# Nanobody replacements against 7,8-dihydroneopterin aldolase

The target was 7,8-dihydroneopterin aldolase from Imperialibacter, a folate biosynthesis enzyme. The site was a largely acidic surface formed by helices, adjoining loops and nearby strands.

Target sequence: MQGKIALKGLMFHSFHGVHSFERERGNDFRIDLVFQTDISKAALSDKLADTLDYEEVYQIVAEIMEVPVNLLEHLAYKISEKLFEEYTEVKILDITVAKILPPLEGRCEESSVSLVRHR

Starting nanobody, the binder: QVQLQESGGGLVQAGGSLKLSCTASGLTSDITALGWFRQIARKKREFVASISSDGRYTNYLDSVKGRFIISRDDAKNTLYLQMNSLKPEDTAVYYCAALEGFRRIRRPEAYDYWGQGTQVTVSS

A model of the two together, with the target as the first chain:
Amino acid sequence: MQGKIALKGLMFHSFHGVHSFERERGNDFRIDLVFQTDISKAALSDKLADTLDYEEVYQIVAEIMEVPVNLLEHLAYKISEKLFEEYTEVKILDITVAKILPPLEGRCEESSVSLVRHR
Amino acid sequence: QVQLQESGGGLVQAGGSLKLSCTASGLTSDITALGWFRQIARKKREFVASISSDGRYTNYLDSVKGRFIISRDDAKNTLYLQMNSLKPEDTAVYYCAALEGFRRIRRPEAYDYWGQGTQVTVSS
């Protein structure tokens, strides 16, 4: 039984970006994760150990968000790599990394990168 | 009841090879990964390698990648670790472990079943 497990709207203040003021002041970022995996075991067992522990996922993302990188594409890649490395049961991951109110001349609500990775 | 027993440890010179075996009994469909960990005295167990229960996905500690190969033989219920180009820093007690459920395969705390360990000593 294939299903989707989502952790959407993870918010961080982090120092990613190419500009020095971004590295000094930081920006707000949103991370959205959707995992496609077999949910049959957890659905039948009602056991936490049989499903993705969202507290562990949050900690993985938080550790990566603490180390500045230049591009949202690289950030999305690093997060997805770590999640595949840590969880053998994750088969497909959809990730969005958004910079909120990015520093542009005009008003912009967010700039973002989305990717879908297959194991 | 899941039971794991390691064998194949011993003394080897640097640059040499050893193949560890882990005989498993009582493995259930709840097992999602099998792995090898190692421990130097008084330190935490360190992830070495894992293989998914279906055999399709392997994972390695960076320092052993390209030198160590995890594999399994389902007919014999045996997990292997082929260790090549051994270095003195590979000296440790090596443990076989099995993980149930949907947990972090590189964390020793996530593994439910453990063998008793086998000593590997690499002399310079």
């Amino acid at each position: 039984m294939q299903g989707k497990i989502a952790l959407k709207g993870l918010m961080f203040h982090s120092f990613h970006g190419v500009h020095s003021f971004e590295r000094e002041r930081g920006n707000d970022f949103r991370i959205d994760l959707v995992f496609q995996t077999d949910i049959s075991k957890a659905a039948l067992s009602d056991k936490l150990a049989d499903t993705l522990d969202y507290e562990e996922v949050y900690q993985i993302v938080a550790e990566i968000m603490e180390v500045p990188v230049n591009l949202l594409e690289h950030l999305a890649y690093k997060i997805s790599e770590k999640l595949f490395e840590e969880y053998t049961e994750v088969k497909i991951l959809d990730i969005t990394v958004a910079k909120i109110l990015p520093p542009l001349e005009g008003r912009c609500e967010e700039s973002s990168v989305s990717l879908v990775r297959h194991r | 009841q899941v039971q794991l027993q390691e064998s194949g440890g011993g003394l080897v010179q640097a640059g040499g090879s050893l193949k560890l075996s882990c005989t498993a009994s009582g493995l259930t469909s709840d097992i999602t990964a099998l792995g090898w960990f190692r421990q130097i005295a008084r330190k935490k167990r360190e992830f070495v390698a894992s293989i998914s229960s279906d055999g399709r996905y392997t994972n390695y500690l960076d320092s052993v990648k390209g030198r160590f190969i995890i594999s399994r033989d389902d007919a014999k219920n045996t997990l292997y670790l082929q260790m090549n180009s051994l270095k003195p820093e590979d000296t440790a007690v090596y443990y076989c472990a099995a993980l149930e459920g949907f947990r972090r395969i590189r964390r020793p705390e996530a593994y439910d079943y453990w063998g008793q360990g086998t000593q590997v000593t690499v002399s310079s």

All structures and outcomes here were computed, and none was checked by experiment. Numbering is sequential along each chain and follows no antibody scheme. Each mutant carried one binder replacement and was compared with the incumbent, the best design up to that point.

## Mutant 1: Gly101 to Lys

Gly101, in CDR3, only brushed target Lys41, Ala49, Asp50 and Glu89. Against the starting design, the mutant was predicted to lose heavily on binding. It had no reliable pose, perhaps because a long side chain lacked room there, and was dropped.

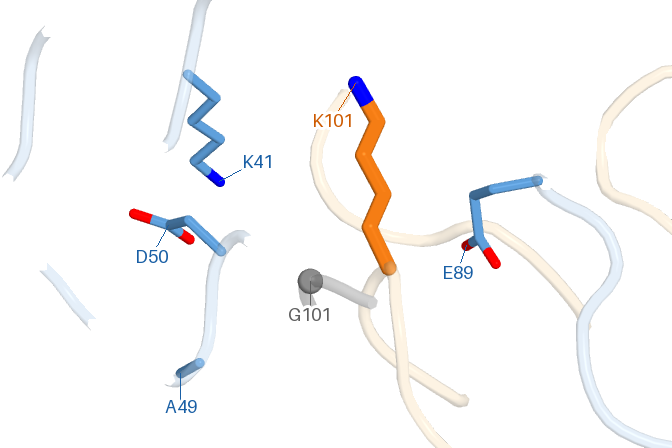
Gly101 to Lys beside target Lys41, Ala49, Asp50 and Glu89, with the old residue gray, the new orange and the target blue. Dashes in these pictures mark polar contacts in a single prediction; the discussion ignores those that don't recur across predictions.

## Mutant 2: Ile105 to Asn

Ile105, in CDR3, rested against target Glu86 and Thr88 and shared a backbone hydrogen bond with Glu86. The binder bearing Asn underperformed the incumbent by a wide predicted margin and was discarded. Its placement was uncertain, and a short polar side chain may have lost the packing without compensation.

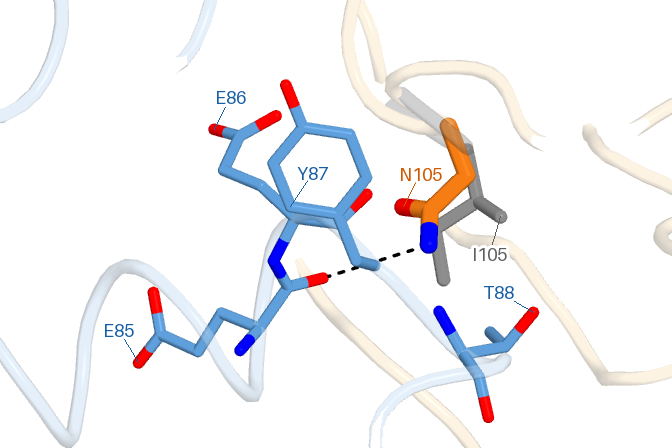
Ile105 to Asn near target Glu86 and Thr88.

## Mutant 3: Arg106 to Leu

Arg106, in CDR3, formed a salt bridge with target Glu85 and lay against Glu86. Following the replacement, the complex showed essentially unchanged predicted binding, so Arg stayed. Leu packed against both glutamates, suggesting that the salt bridge was dispensable.

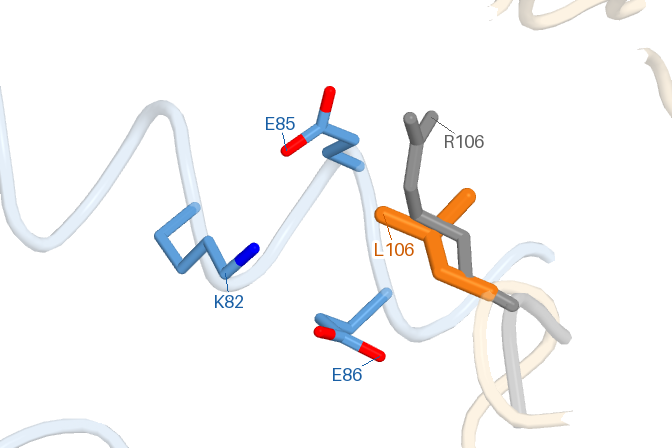
Arg106 to Leu near target Lys82, Glu85 and Glu86.

## Mutant 4: Ile105 to Lys

Lys took the place of the isoleucine that contacted target Glu86 and Thr88. Against the incumbent, it was predicted to win by a large margin, and this mutant became the incumbent.

Lys105 kept the backbone pairing with target Glu86, added another hydrogen bond to it and formed a salt bridge with Glu89. Binder Tyr57 gained packing on target Thr88, and binder Arg104 and Arg106 gained backbone hydrogen bonds to target Glu56 and Glu86, respectively. Binder Thr32 lost contact with target Glu89. Lysine probably suited this acidic edge because it offered both reach and positive charge, which Asn lacked.

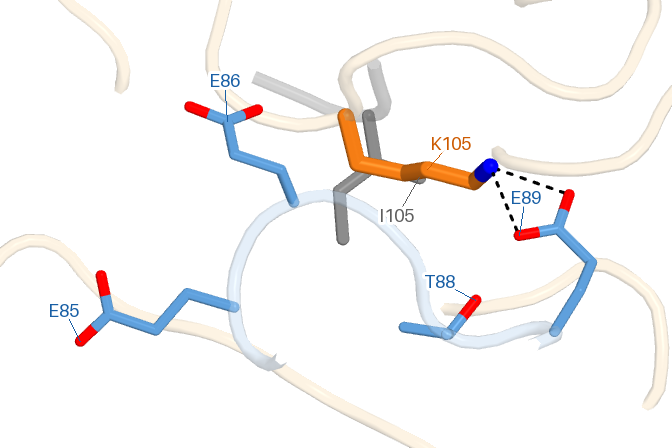
Ile105 to Lys near target Glu86, Thr88 and Glu89.

## Mutant 5: Asp30 to Gly

Asp30, in CDR1, made a salt bridge with target Lys41. The binder bearing Gly performed like the incumbent in the prediction and was not kept. Gly only grazed that lysine, so the charge pair apparently contributed little.

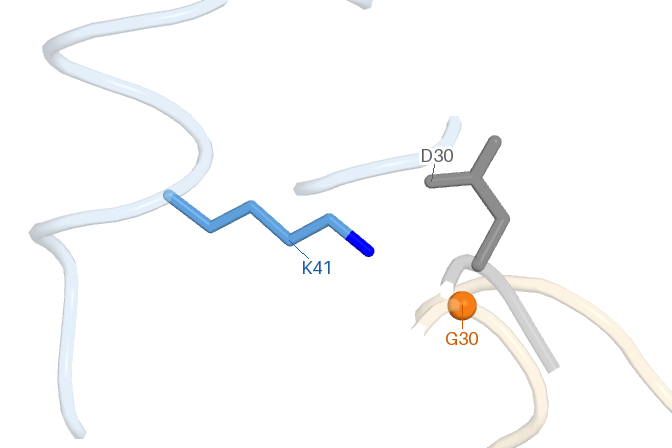
Asp30 to Gly beside target Lys41.

## Mutant 6: Gly101 to Lys

This replacement was repeated in the Lys105 background, where Gly101 lightly contacted target Ala49 and Glu89. The complex showed severely impaired predicted binding, and Gly stayed. Again no dependable pose emerged, consistent with tight space or a need for glycine's flexibility.

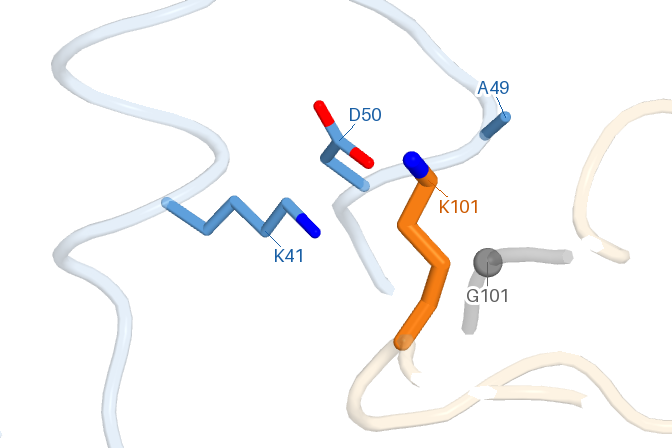
Gly101 to Lys near target Lys41, Ala49 and Asp50.

## Mutant 7: Phe102 to Ala

Phe102, in CDR3, nestled among target Thr37, Asp50, Thr51, Leu52, Tyr87, Glu89 and Val90, and its backbone hydrogen-bonded to that of Ala49. Against the incumbent, Ala was predicted to lose badly and was rejected. The binder could not be placed reliably, probably because a methyl group left the ring's pocket empty.

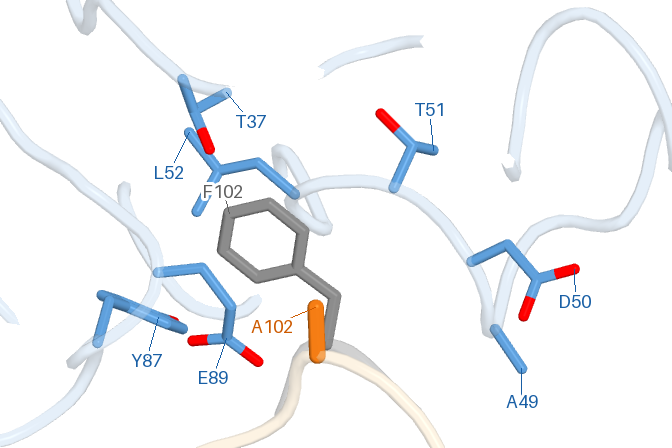
Phe102 to Ala, laid onto the earlier design's pose, near target Thr37, Leu52 and Tyr87.

## Mutant 8: Phe102 to Asn

Asn replaced the same ring beside target Leu52, Tyr87 and Val90. This binder fell far short of the incumbent in predicted binding and was set aside. No trustworthy pose resulted, and a small polar amide was presumably a poor match for those nonpolar surfaces.

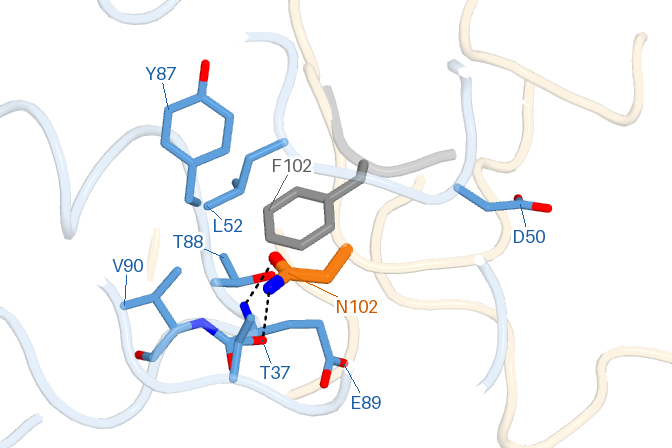
Phe102 to Asn near target Leu52, Tyr87 and Val90.

## Mutant 9: Arg106 to Lys

In the incumbent, Arg106 contacted target Glu85 and Glu86 and sat near the like charge of Lys82. Following the replacement, predicted binding was greatly impaired, so Arg remained. The mutant had no settled pose. The contacts did not explain this, since Lys retained the charge and uncharged Leu had been tolerated earlier.

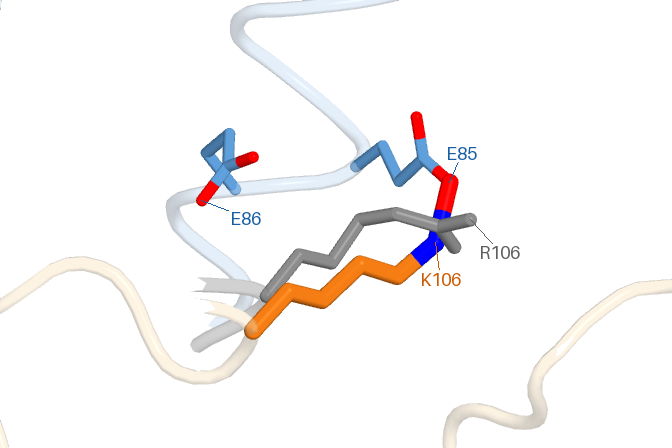
Arg106 to Lys beside target Glu85 and Glu86.

## Mutant 10: Phe102 to Tyr

This replacement added a hydroxyl to the ring enclosed by target Thr37, Leu52 and their neighbors. Against the incumbent, it was predicted to lose by a wide margin and was dropped. The pose was unreliable, suggesting that the pocket could not accommodate the extra length or polarity.

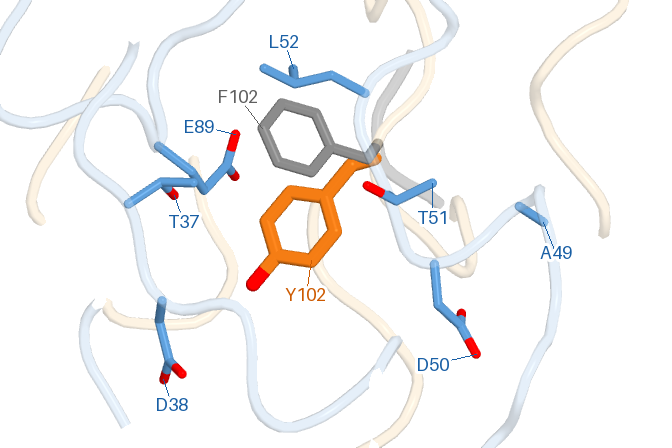
Phe102 to Tyr near target Thr37, Asp38 and Leu52.

## Mutant 11: Asp30 to Pro

Pro replaced the aspartate paired with target Lys41. The binder bearing it greatly underperformed the incumbent in the prediction and was discarded. It lacked a credible pose. Because Gly had shed the same charge harmlessly, proline's constraint on the CDR1 backbone was the likelier cause.

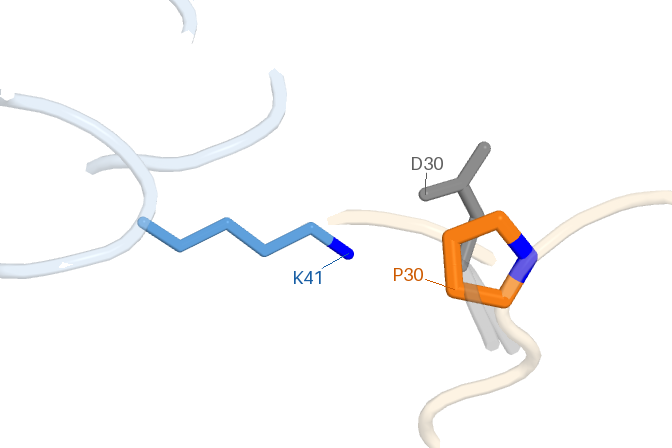
Asp30 to Pro, laid onto the earlier design's pose, beside target Lys41.

## Mutant 12: Phe102 to Val

A branched aliphatic side chain replaced the ring that lay against target Leu52, Tyr87 and Val90. The complex showed sharply impaired predicted binding, and Phe stayed. No placement was convincing. Taken together, the variants at this position suggested that the pocket needed phenylalanine's size and shape as well as its nonpolar character.

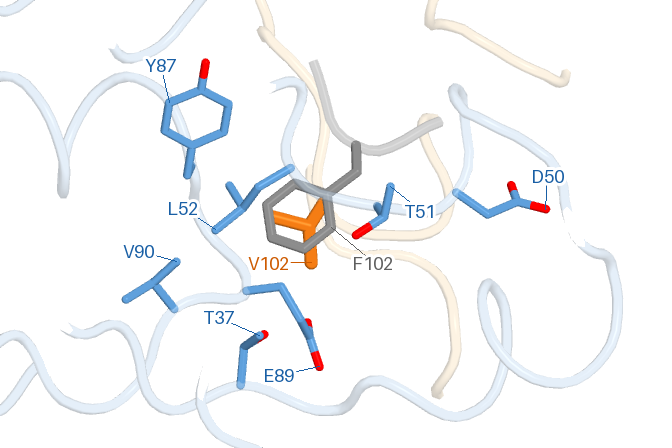
Phe102 to Val near target Leu52, Tyr87 and Val90.

## Mutant 13: Arg104 to Phe

Arg104, in CDR3, lay along target Glu56, Ile60, Glu86 and Tyr87, near Lys82. It made a salt bridge with Glu86 and a backbone hydrogen bond to Glu56. Against the incumbent, Phe was predicted to lose heavily and was rejected. No reliable pose was found, probably because a rigid, neutral ring could not supply both packing and charge pairing.

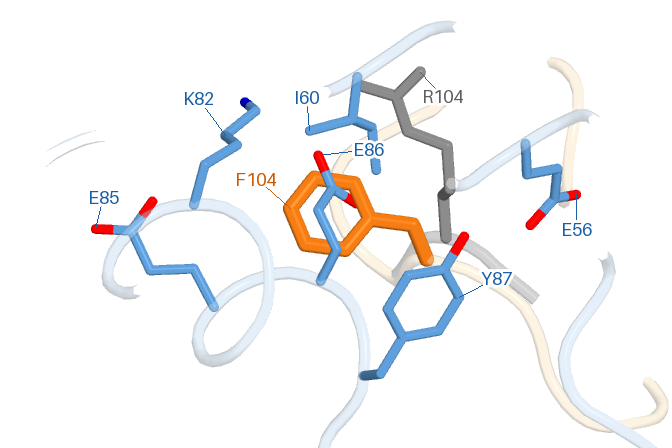
Arg104 to Phe, laid onto the earlier design's pose, near target Glu56, Ile60, Glu86 and Tyr87.

## Mutant 14: Ser53 to Gly

Ser53, in CDR2, had no persistent contact with the target. The binder bearing Gly outperformed the incumbent in the prediction and succeeded it. Gly made no lasting contact either, so contacts did not explain the gain, although added loop flexibility was a possibility.

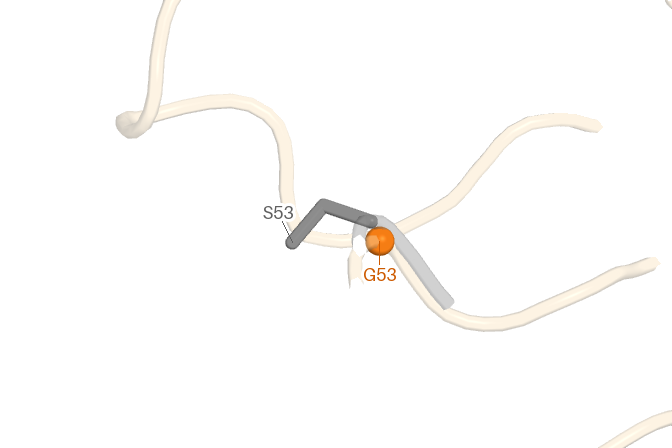
Ser53 to Gly, with no target residue close enough to be drawn.

## Mutant 15: Arg106 to Ser

Arg106 still held its salt bridge with target Glu85 and its contacts with Glu86. Following the replacement, predicted binding was about the same, and Arg was retained.

Ser hydrogen-bonded to target Glu86 through both backbone and side chain, and binder Arg104 gained a salt bridge with target Glu63. Binder Asn59 lost its hydrogen bond to target Glu85, while binder Arg104 and Lys105 lost packing on target Glu56 and Glu86, respectively. These shifts may have cancelled out.

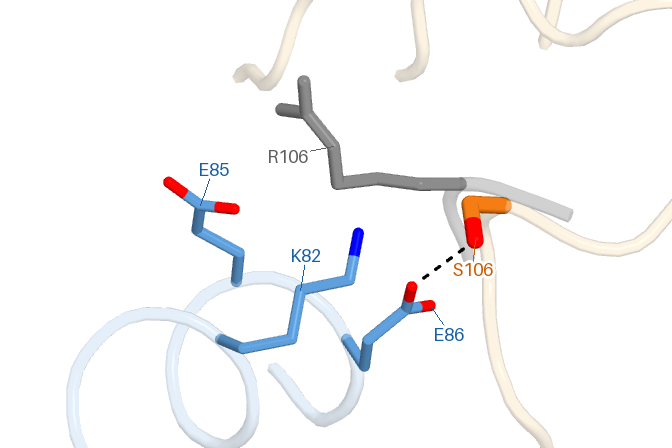
Arg106 to Ser near target Lys82, Glu85 and Glu86.

## Mutant 16: Ala110 to Ser

Ala110, in CDR3, had no consistent contact with the target. Against the incumbent, Ser was predicted to win on binding and was carried forward. It just reached target Glu56. A hydroxyl may have suited those acidic surroundings, but so faint a contact explained little.

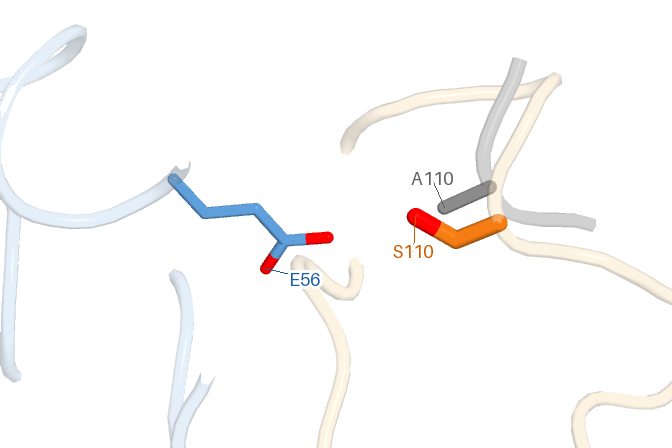
Ala110 to Ser beside target Glu56.

## Mutant 17: Arg56 to Gln

Binder Arg56, in CDR2, sat near the like charge of target Lys91. The binder bearing Gln performed like the incumbent in the prediction and was not adopted. Gln made no stable contact, suggesting that the repulsion it removed had cost little.

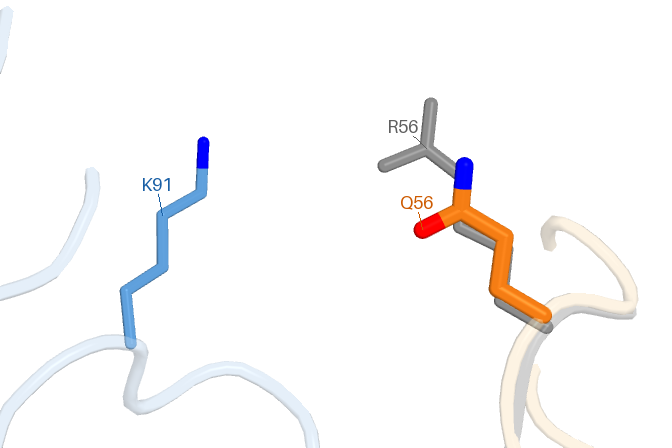
Arg56 to Gln near target Lys91.

## The final design and what the target wants

The best design overall was mutant 16, combining Ile105 to Lys, Ser53 to Gly and Ala110 to Ser. Its predicted binding was far better than the starting design's, and its interface was modelled with confidence.

Final sequence: QVQLQESGGGLVQAGGSLKLSCTASGLTSDITALGWFRQIARKKREFVASISGDGRYTNYLDSVKGRFIISRDDAKNTLYLQMNSLKPEDTAVYYCAALEGFRRKRRPESYDYWGQGTQVTVSS

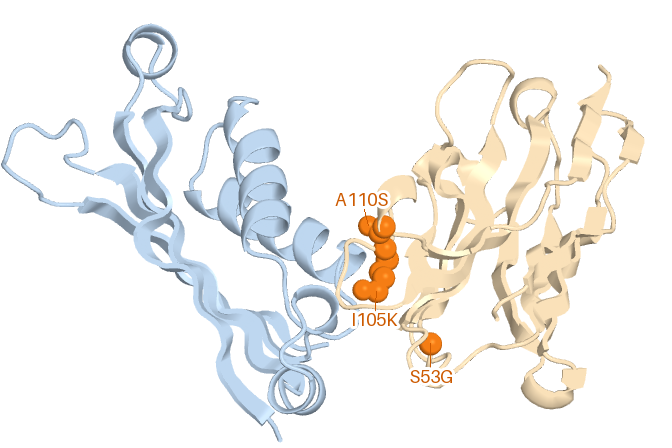
The whole final complex, with the target pale blue, the binder pale orange and side chains that differ from the start as orange spheres.

The predictions favored an interface carried by CDR3, with Gly101 beside a Phe102 that filled the pocket around target Leu52, Tyr87 and Val90. Long, positive side chains suited the neighboring acidic surface: binder Arg104 paired with target Glu86, and binder Lys105 with target Glu89. Binder Arg103 and Arg107 also formed salt bridges with target Glu56 in the final model, though neither was varied. Gly53 and Ser110 helped, for less clear reasons.

The binder's charges at 30, 56 and 106 appeared optional. The predictions argued against Lys at 101 or 106, Asn at 105, Phe at 104, Pro at 30 and every substitute tried for Phe102, even the closely related Tyr.